Editing a minibinder against a bacterial pyrophosphokinase

The target is bacterial 2-amino-4-hydroxy-6-hydroxymethyldihydropteridine pyrophosphokinase.

Target sequence: MTITYLSLGSNLGERAANLRAAISALPAANLNVRKVSPFYETEPVDYLDQPWFLNCAVEGETESLPIELLHSLREIETRLGSKKAFRKGPRILDIDILLFGDQSVNTPELQIPHPRMLARKFVLAPLAEIAPQAQHPSWPGNVRELLTRCNDPSTVRLVSEVA

Starting binder sequence: LYPGELNAEEGKELGKLWAEITKDPKYMKQLYKQLRNMYKSGEYEGEERDAVKEAYLAFKEEYEKRMKALQ

Computed backbone of the complex, before any changes:
Amino acid sequence: MTITYLSLGSNLGERAANLRAAISALPAANLNVRKVSPFYETEPVDYLDQPWFLNCAVEGETESLPIELLHSLREIETRLGSKKAFRKGPRILDIDILLFGDQSVNTPELQIPHPRMLARKFVLAPLAEIAPQAQHPSWPGNVRELLTRCNDPSTVRLVSEVA
Amino acid sequence: LYPGELNAEEGKELGKLWAEITKDPKYMKQLYKQLRNMYKSGEYEGEERDAVKEAYLAFKEEYEKRMKALQ
């Protein structure tokens, strides 16, 4: 059993319902959900006219290997109608693996820790809600410290309607 | 290999789907602008450009109907 952390995001359709459906599907992907963060609303990073994202973080336990978990998460995305059709395009649902225990993975298909998470407030803020002391050997500190030092200018705000 | 795997027909069906699931007029307007910019930007080529075009046009058709209905 390995502790893993996921980031979930949606900026198209019924965003909260998309996130809740994805979370409900995680046990079938051999992931025992331990904690779910509140939902956060996030200003788009690359373009002001995009709908705002809804994001959350999940702590789970799995017996799967990292690549097996990745494939199962991609199946959830597909089943829920998400298709990464266009770069910089709308997203019904994105699920990313942030951490997988203390492991480091660096293959074309999968990088763990997620290579861009340290610069993304929309990842760090929800993650700090459920795992402020989470860390990786390659990091200069834990999630709380990373969030404090994060220079991301994006607006990230807690949504009052918690699932 | 992706995102360049969509053809024009698949792009059209995505545009229709996005219009169907985007209920809030404010978000529909934001998505319209995003799709228009994607098509007009020149960032996409070949089959991918055709798919973006068809998604934009299919979404635009529904967007314009709804905006007229809202007056």

All structures and binding outcomes here are computed rather than measured, so they may be mistaken.

Trial 1 makes Gln30Arg and Asn37Val in helix 2 of the starting binder, our first reference, which has no reliable placement on the target. The edits leave the predicted association about the same. The variant cannot be placed either, so no contacts explain the result, and the reference stays.

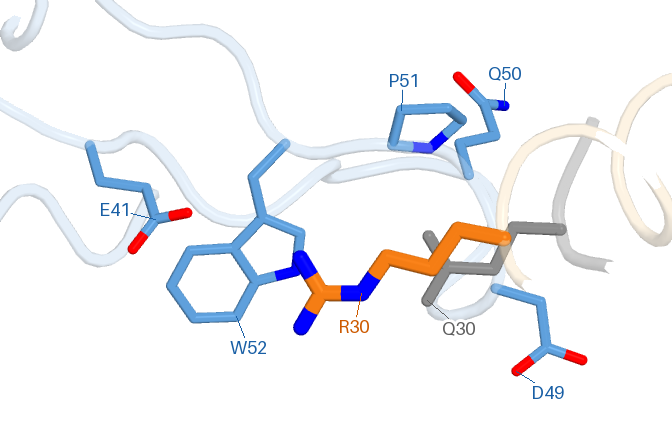
Gln30Arg is shown near target Asp49, Gln50 and Pro51, with the old side chain gray, the new one orange and target residues blue. Dashes in these pictures mark polar contacts in a single prediction; only those that persist from model to model count as bonds in the text.

Trial 2 makes Tyr44Trp in a loop and Glu48Trp in helix 3, again without known contacts. Judged against the reference, the predicted hold is looser. The binding mode remains unresolved, leaving the cause unclear, and both edits are dropped.

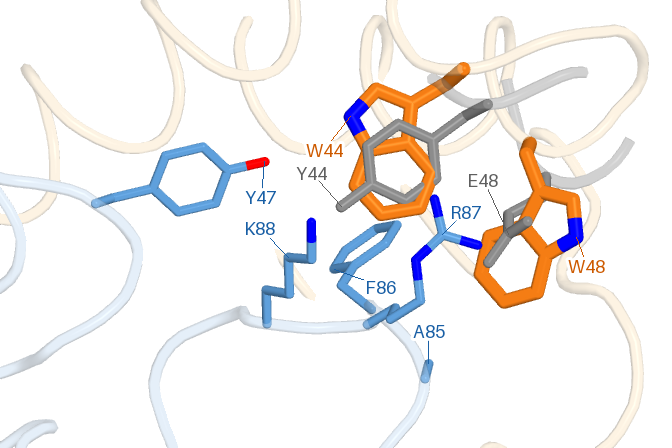
Tyr44Trp and Glu48Trp are shown with target Tyr47, Phe86 and Arg87.

Trial 3 makes Tyr2Ala in the opening loop and Trp18Tyr in helix 1, where neither old residue has an established partner. Think of the pair as a predicted upgrade, and as the new reference. The binder now takes a definite position, with its Tyr18 against target Leu12 and Pro90, while its Ala2 makes no lasting contact. The smaller ring may fit those nonpolar loop residues better, though either edit could be responsible.

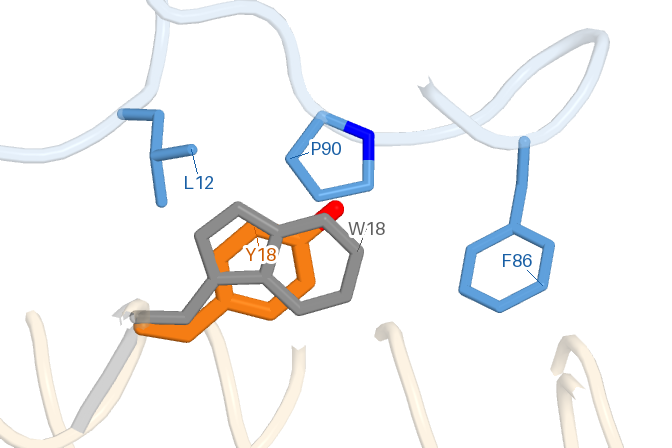
Trp18Tyr is shown with target Leu12, Phe86 and Pro90.

Trial 4 makes Lys23Trp and Met38Lys. The loop lysine grazes target Glu14, while the helix 2 methionine rests on target Phe86 and Gly89. The edits produce much looser predicted binding and are discarded. The binder no longer docks reliably, plausibly because a charge replaces a greasy side chain beside an aromatic ring, although the tryptophan may contribute.

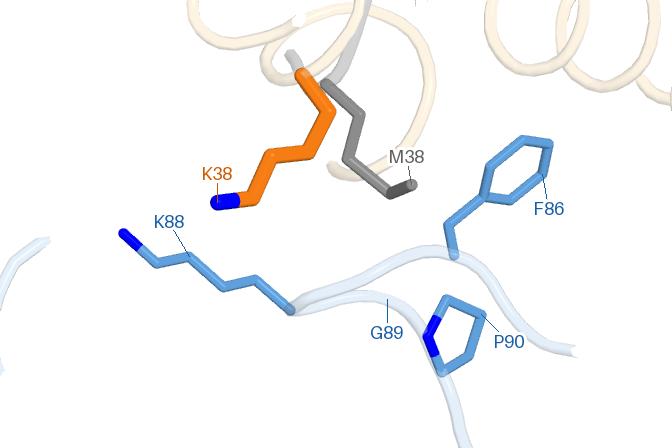
Met38Lys, laid onto the earlier design's pose, is shown with target Phe86 and Gly89.

Trial 5 makes Glu10Lys in helix 1 and Glu48Gln in helix 3. These glutamates form salt bridges with target Lys84 and Arg87, respectively. Predicted recognition is poorer, so the reference stands. The variant has no dependable placement. Reversing one negative charge and removing another probably spoils the match with this positively charged target loop.

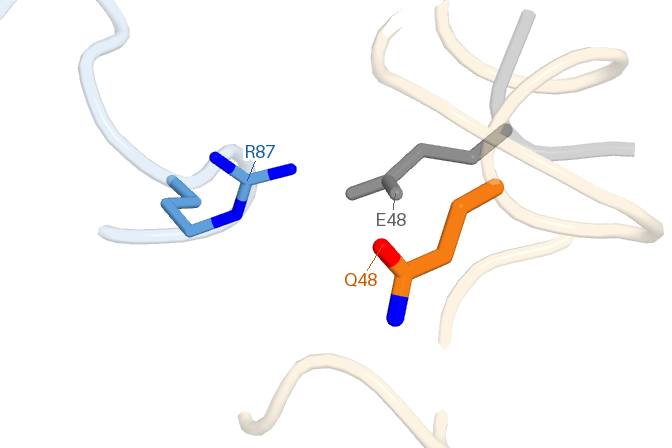
Glu48Gln is shown with target Arg87.

Trial 6 makes Tyr27Gly and Leu31Ile in helix 2. The tyrosine lies against target Arg15 and hydrogen-bonds to it, and the leucine touches target Leu12, Pro51 and Pro90. The variant is predicted to bind about as well as the reference and is not kept. Glycine has no stable partner, and isoleucine retains target Leu12 and Pro90, suggesting that the lost contacts matter little here.

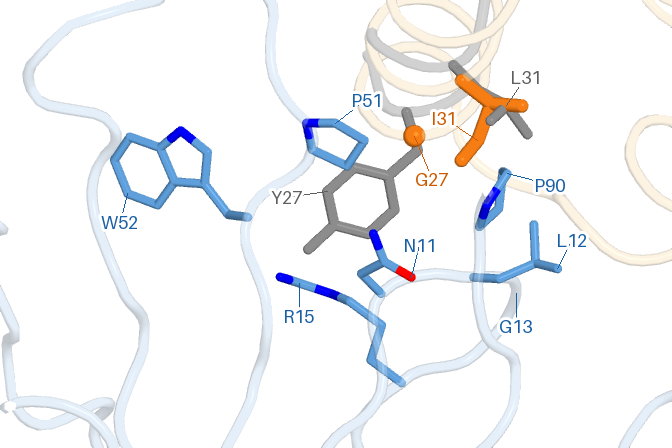
Leu31Ile and Tyr27Gly are shown with target Leu12, Arg15, Pro51 and Pro90.

Trial 7 makes Lys23Gly, at the loop position grazing target Glu14, and Ala51Val, where helix 3 meets target Phe86. The edits weaken the predicted association and are dropped. No trustworthy binding mode emerges. Valine may crowd the target ring, or glycine may make the binder's loop too flexible.

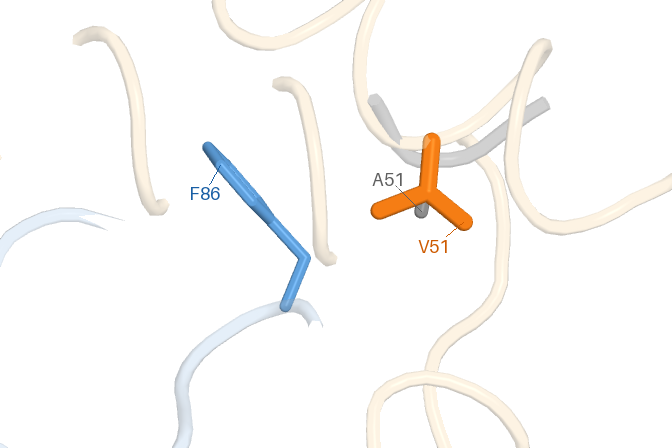
Ala51Val is shown with target Phe86.

Trial 8 makes Leu6Met, changing a loop residue that lies along target Lys84, Ala85 and Phe86. The computed hold is neither firmer nor looser, and leucine stays. Methionine keeps the same partners, and binder Glu10 adds packing against target Lys84. Either nonpolar chain seems adequate.

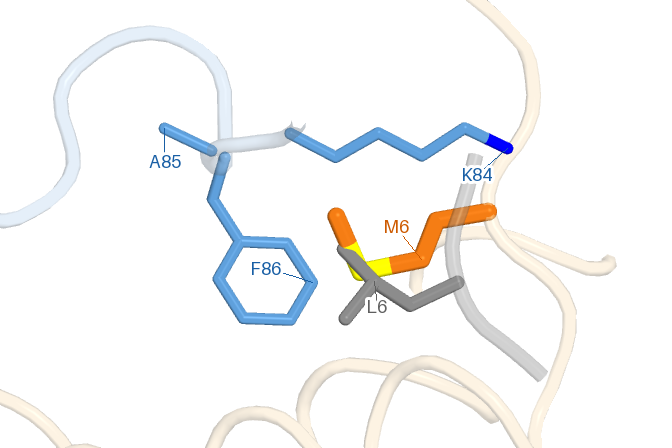
Leu6Met is shown with target Lys84, Ala85 and Phe86.

Trial 9 makes Leu14Met and Tyr18Met in helix 1. The leucine touches target Phe86, and the tyrosine target Leu12 and Pro90. Think of these edits as neutral for predicted binding, leaving the reference in place. Both methionines keep those partners, and Met18 also reaches target Phe86, so flexible nonpolar chains appear acceptable. Elsewhere, binder Lys33 loses its salt bridge to target Asp49, and binder Gln34 leaves target Pro51.

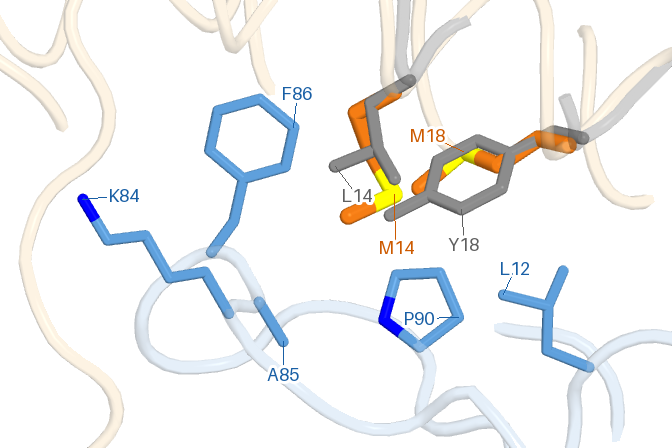
Tyr18Met and Leu14Met are shown with target Leu12, Phe86 and Pro90.

Trial 10 makes Tyr18Gln alone, replacing the ring against target Leu12 and Pro90. It produces looser predicted binding and is rejected. The binder's placement becomes uncertain. Glutamine resembles the tolerated methionine in size but is polar, so this site probably needs nonpolar surface.

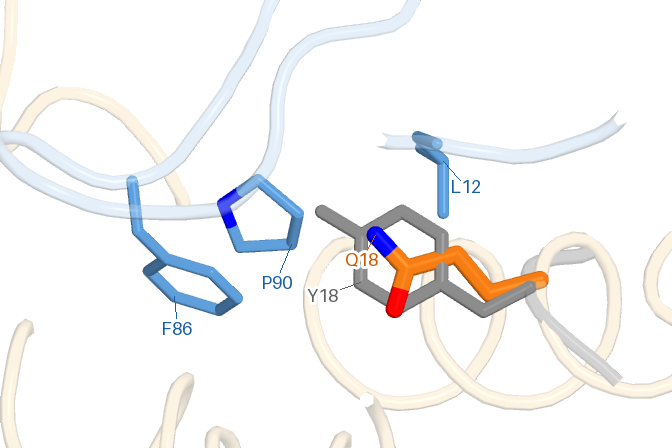
Tyr18Gln, laid onto the earlier design's pose, is shown with target Leu12, Phe86 and Pro90.

Trial 11 makes Leu14Ile and Gln30Gly. The leucine contacts target Phe86, and the glutamine target Gln50 and Pro51. Predicted recognition is essentially unchanged, and the reference stays. Isoleucine touches target Lys84 and Phe86, while glycine has no consistent contact. Binder Glu10, Lys26 and Tyr27 gain contacts with target Lys84, Trp52 and Glu41, respectively, and binder Leu6 loses target Ala85. Gains and losses may cancel.

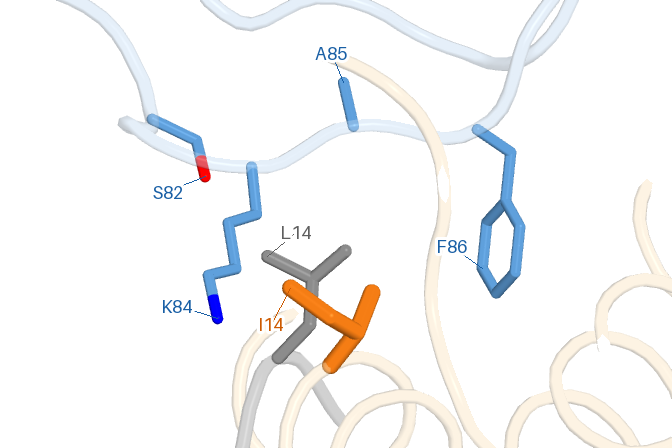
Leu14Ile is shown with target Lys84 and Phe86.

Trial 12 makes Gln30Met and Gln34Thr in helix 2. The first glutamine touches target Gln50 and Pro51, the second target Pro51 and Pro90. The variant is predicted to bind better and becomes the reference. Methionine rests on target Pro51, while threonine meets target Gln50 and Pro90 and hydrogen-bonds to the backbone of target Asp49. Binder Leu17 gains target Ile92, although binder Tyr18 loses target Pro90 and binder Lys33 loses its packing and salt bridge with target Asp49. A nonpolar cover for proline and a short hydrogen-bonding side chain could both help, but their effects cannot be separated.

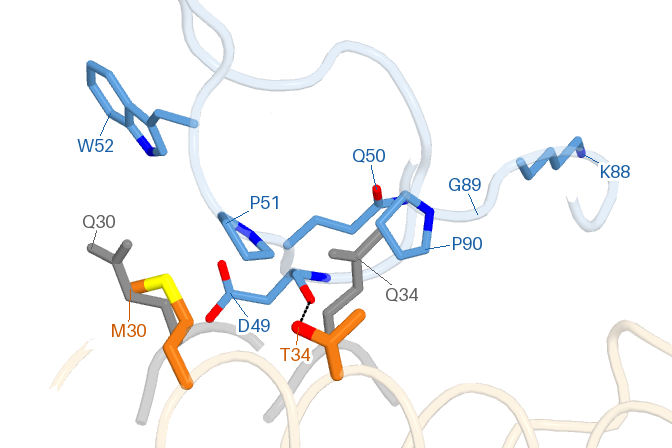
Gln34Thr and Gln30Met are shown with target Asp49, Gln50, Pro51 and Pro90.

Trial 13 makes Leu14Val and Ile21Tyr in helix 1. The leucine meets target Phe86, and the isoleucine target Leu12, Gly13 and Ile92. The edits greatly weaken the predicted association and are discarded. Valine keeps its partner, but tyrosine loses target Leu12. Binder Glu5 loses a backbone hydrogen bond to target Lys84, and binder Leu17 leaves target Ile92, while binder Tyr18, Thr34 and Met38 gain contacts. The bulky tyrosine or shorter valine may shift the helix, though the contacts hardly explain so large a loss.

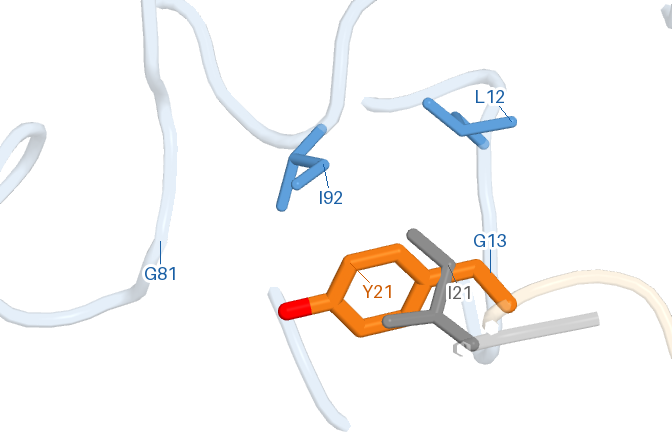
Ile21Tyr is shown with target Leu12, Gly13 and Ile92.

Trial 14 makes Glu43Asp in a loop. The glutamate forms salt bridges with target Arg87 and Lys88, makes a backbone hydrogen bond to the former and leans on the latter. The modelled hold is firmer, making this the reference. Aspartate keeps the backbone bond and the bridge to target Lys88, gives up the other contacts, and hydrogen-bonds to target Tyr47. Binder Tyr18 regains target Pro90, binder Met38 reaches target Tyr47, and binder Thr34 bonds to the backbone of target Gln50. The shorter acid probably lets the surfaces settle together while preserving the charge.

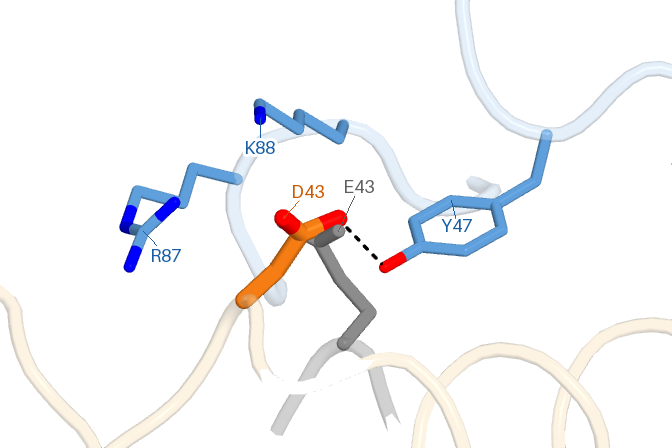
Glu43Asp is shown with target Tyr47, Arg87 and Lys88.

Trial 15 makes Glu10Gln and Asn37Gly. The glutamate lies against target Lys84 in a salt bridge, and the helix 2 asparagine hydrogen-bonds to target Asp49. Think of the pair as a predicted downgrade, which is not kept. Glutamine only brushes target Lys84, and glycine only brushes target Tyr47. The lost polar interactions are the likely cost, and glycine may also destabilize the helix.

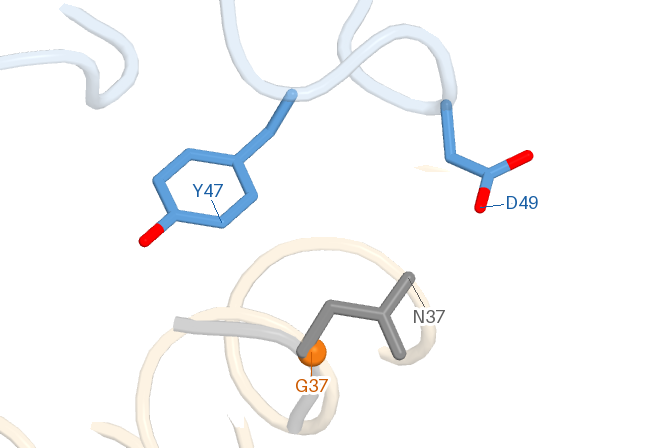
Asn37Gly is shown with target Tyr47 and Asp49.

Trial 16 makes Thr22Ile, at a loop position with no regular partner, and Lys33Arg, where helix 2 skims target Asp49. They produce looser predicted binding, and the reference stays. Isoleucine reaches target Leu12, and arginine remains marginal, but binder Tyr18 loses target Pro90 and binder Leu31 loses target Pro51. The new contact may displace more useful ones.

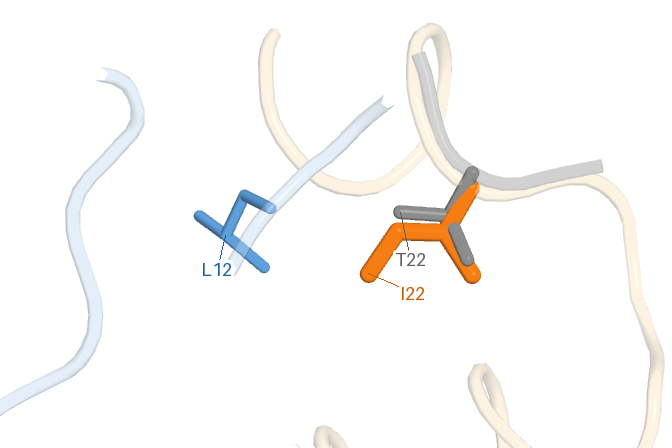
Thr22Ile is shown with target Leu12.

Trial 17 makes Pro3Ser and Tyr27Glu. The loop proline has no persistent contact, and the tyrosine now lies on target Pro51. Predicted recognition is poorer, and neither edit is kept. Serine grazes target Lys84, while glutamate finds no steady partner. Since glycine at binder position 27 is tolerated in trial 6, on an earlier reference, the added charge or the lost proline may matter more than the missing ring.

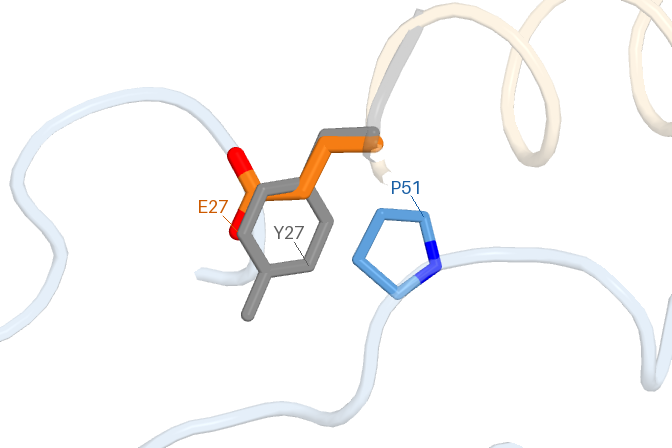
Tyr27Glu is shown with target Pro51.

The best design comes from trial 14 and carries Tyr2Ala, Trp18Tyr, Gln30Met, Gln34Thr and Glu43Asp. It is predicted to bind far better than the start, with a confidently modelled interface.

Final binder sequence: LAPGELNAEEGKELGKLYAEITKDPKYMKMLYKTLRNMYKSGDYEGEERDAVKEAYLAFKEEYEKRMKALQ

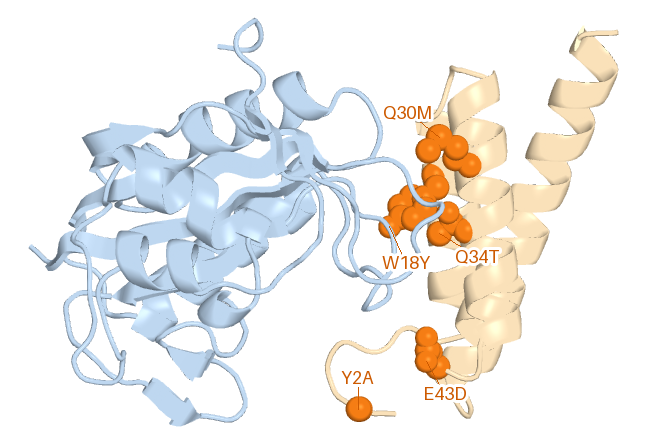
The final complex is shown with the target pale blue, the binder pale orange and side chains that differ from the start as orange spheres.

The predictions favor nonpolar side chains against this target's loops. Binder Leu6, Leu14, Met38, Tyr44, Ala51, Val52 and Ala55 surround target Phe86. Binder Leu17, Tyr18, Ile21 and Leu31 cover the patch of target Leu12, Pro90 and Ile92, with tyrosine or methionine suiting position 18, and binder Tyr27 and Met30 cover target Pro51.

Around that core, they favor acids at binder positions 10, 43 and 48, facing target Lys84, Lys88 and Arg87, with aspartate at 43 the only gain traced to a single edit. Short hydrogen-bonding side chains at binder positions 34, 37 and 41 meet target Gln50, Asp49 and Tyr47. The predictions argue against glutamine at binder position 18 and, less certainly because the edits come in pairs, against charge at 38, extra bulk at 21 or 51, and removing the acids at 10 and 48.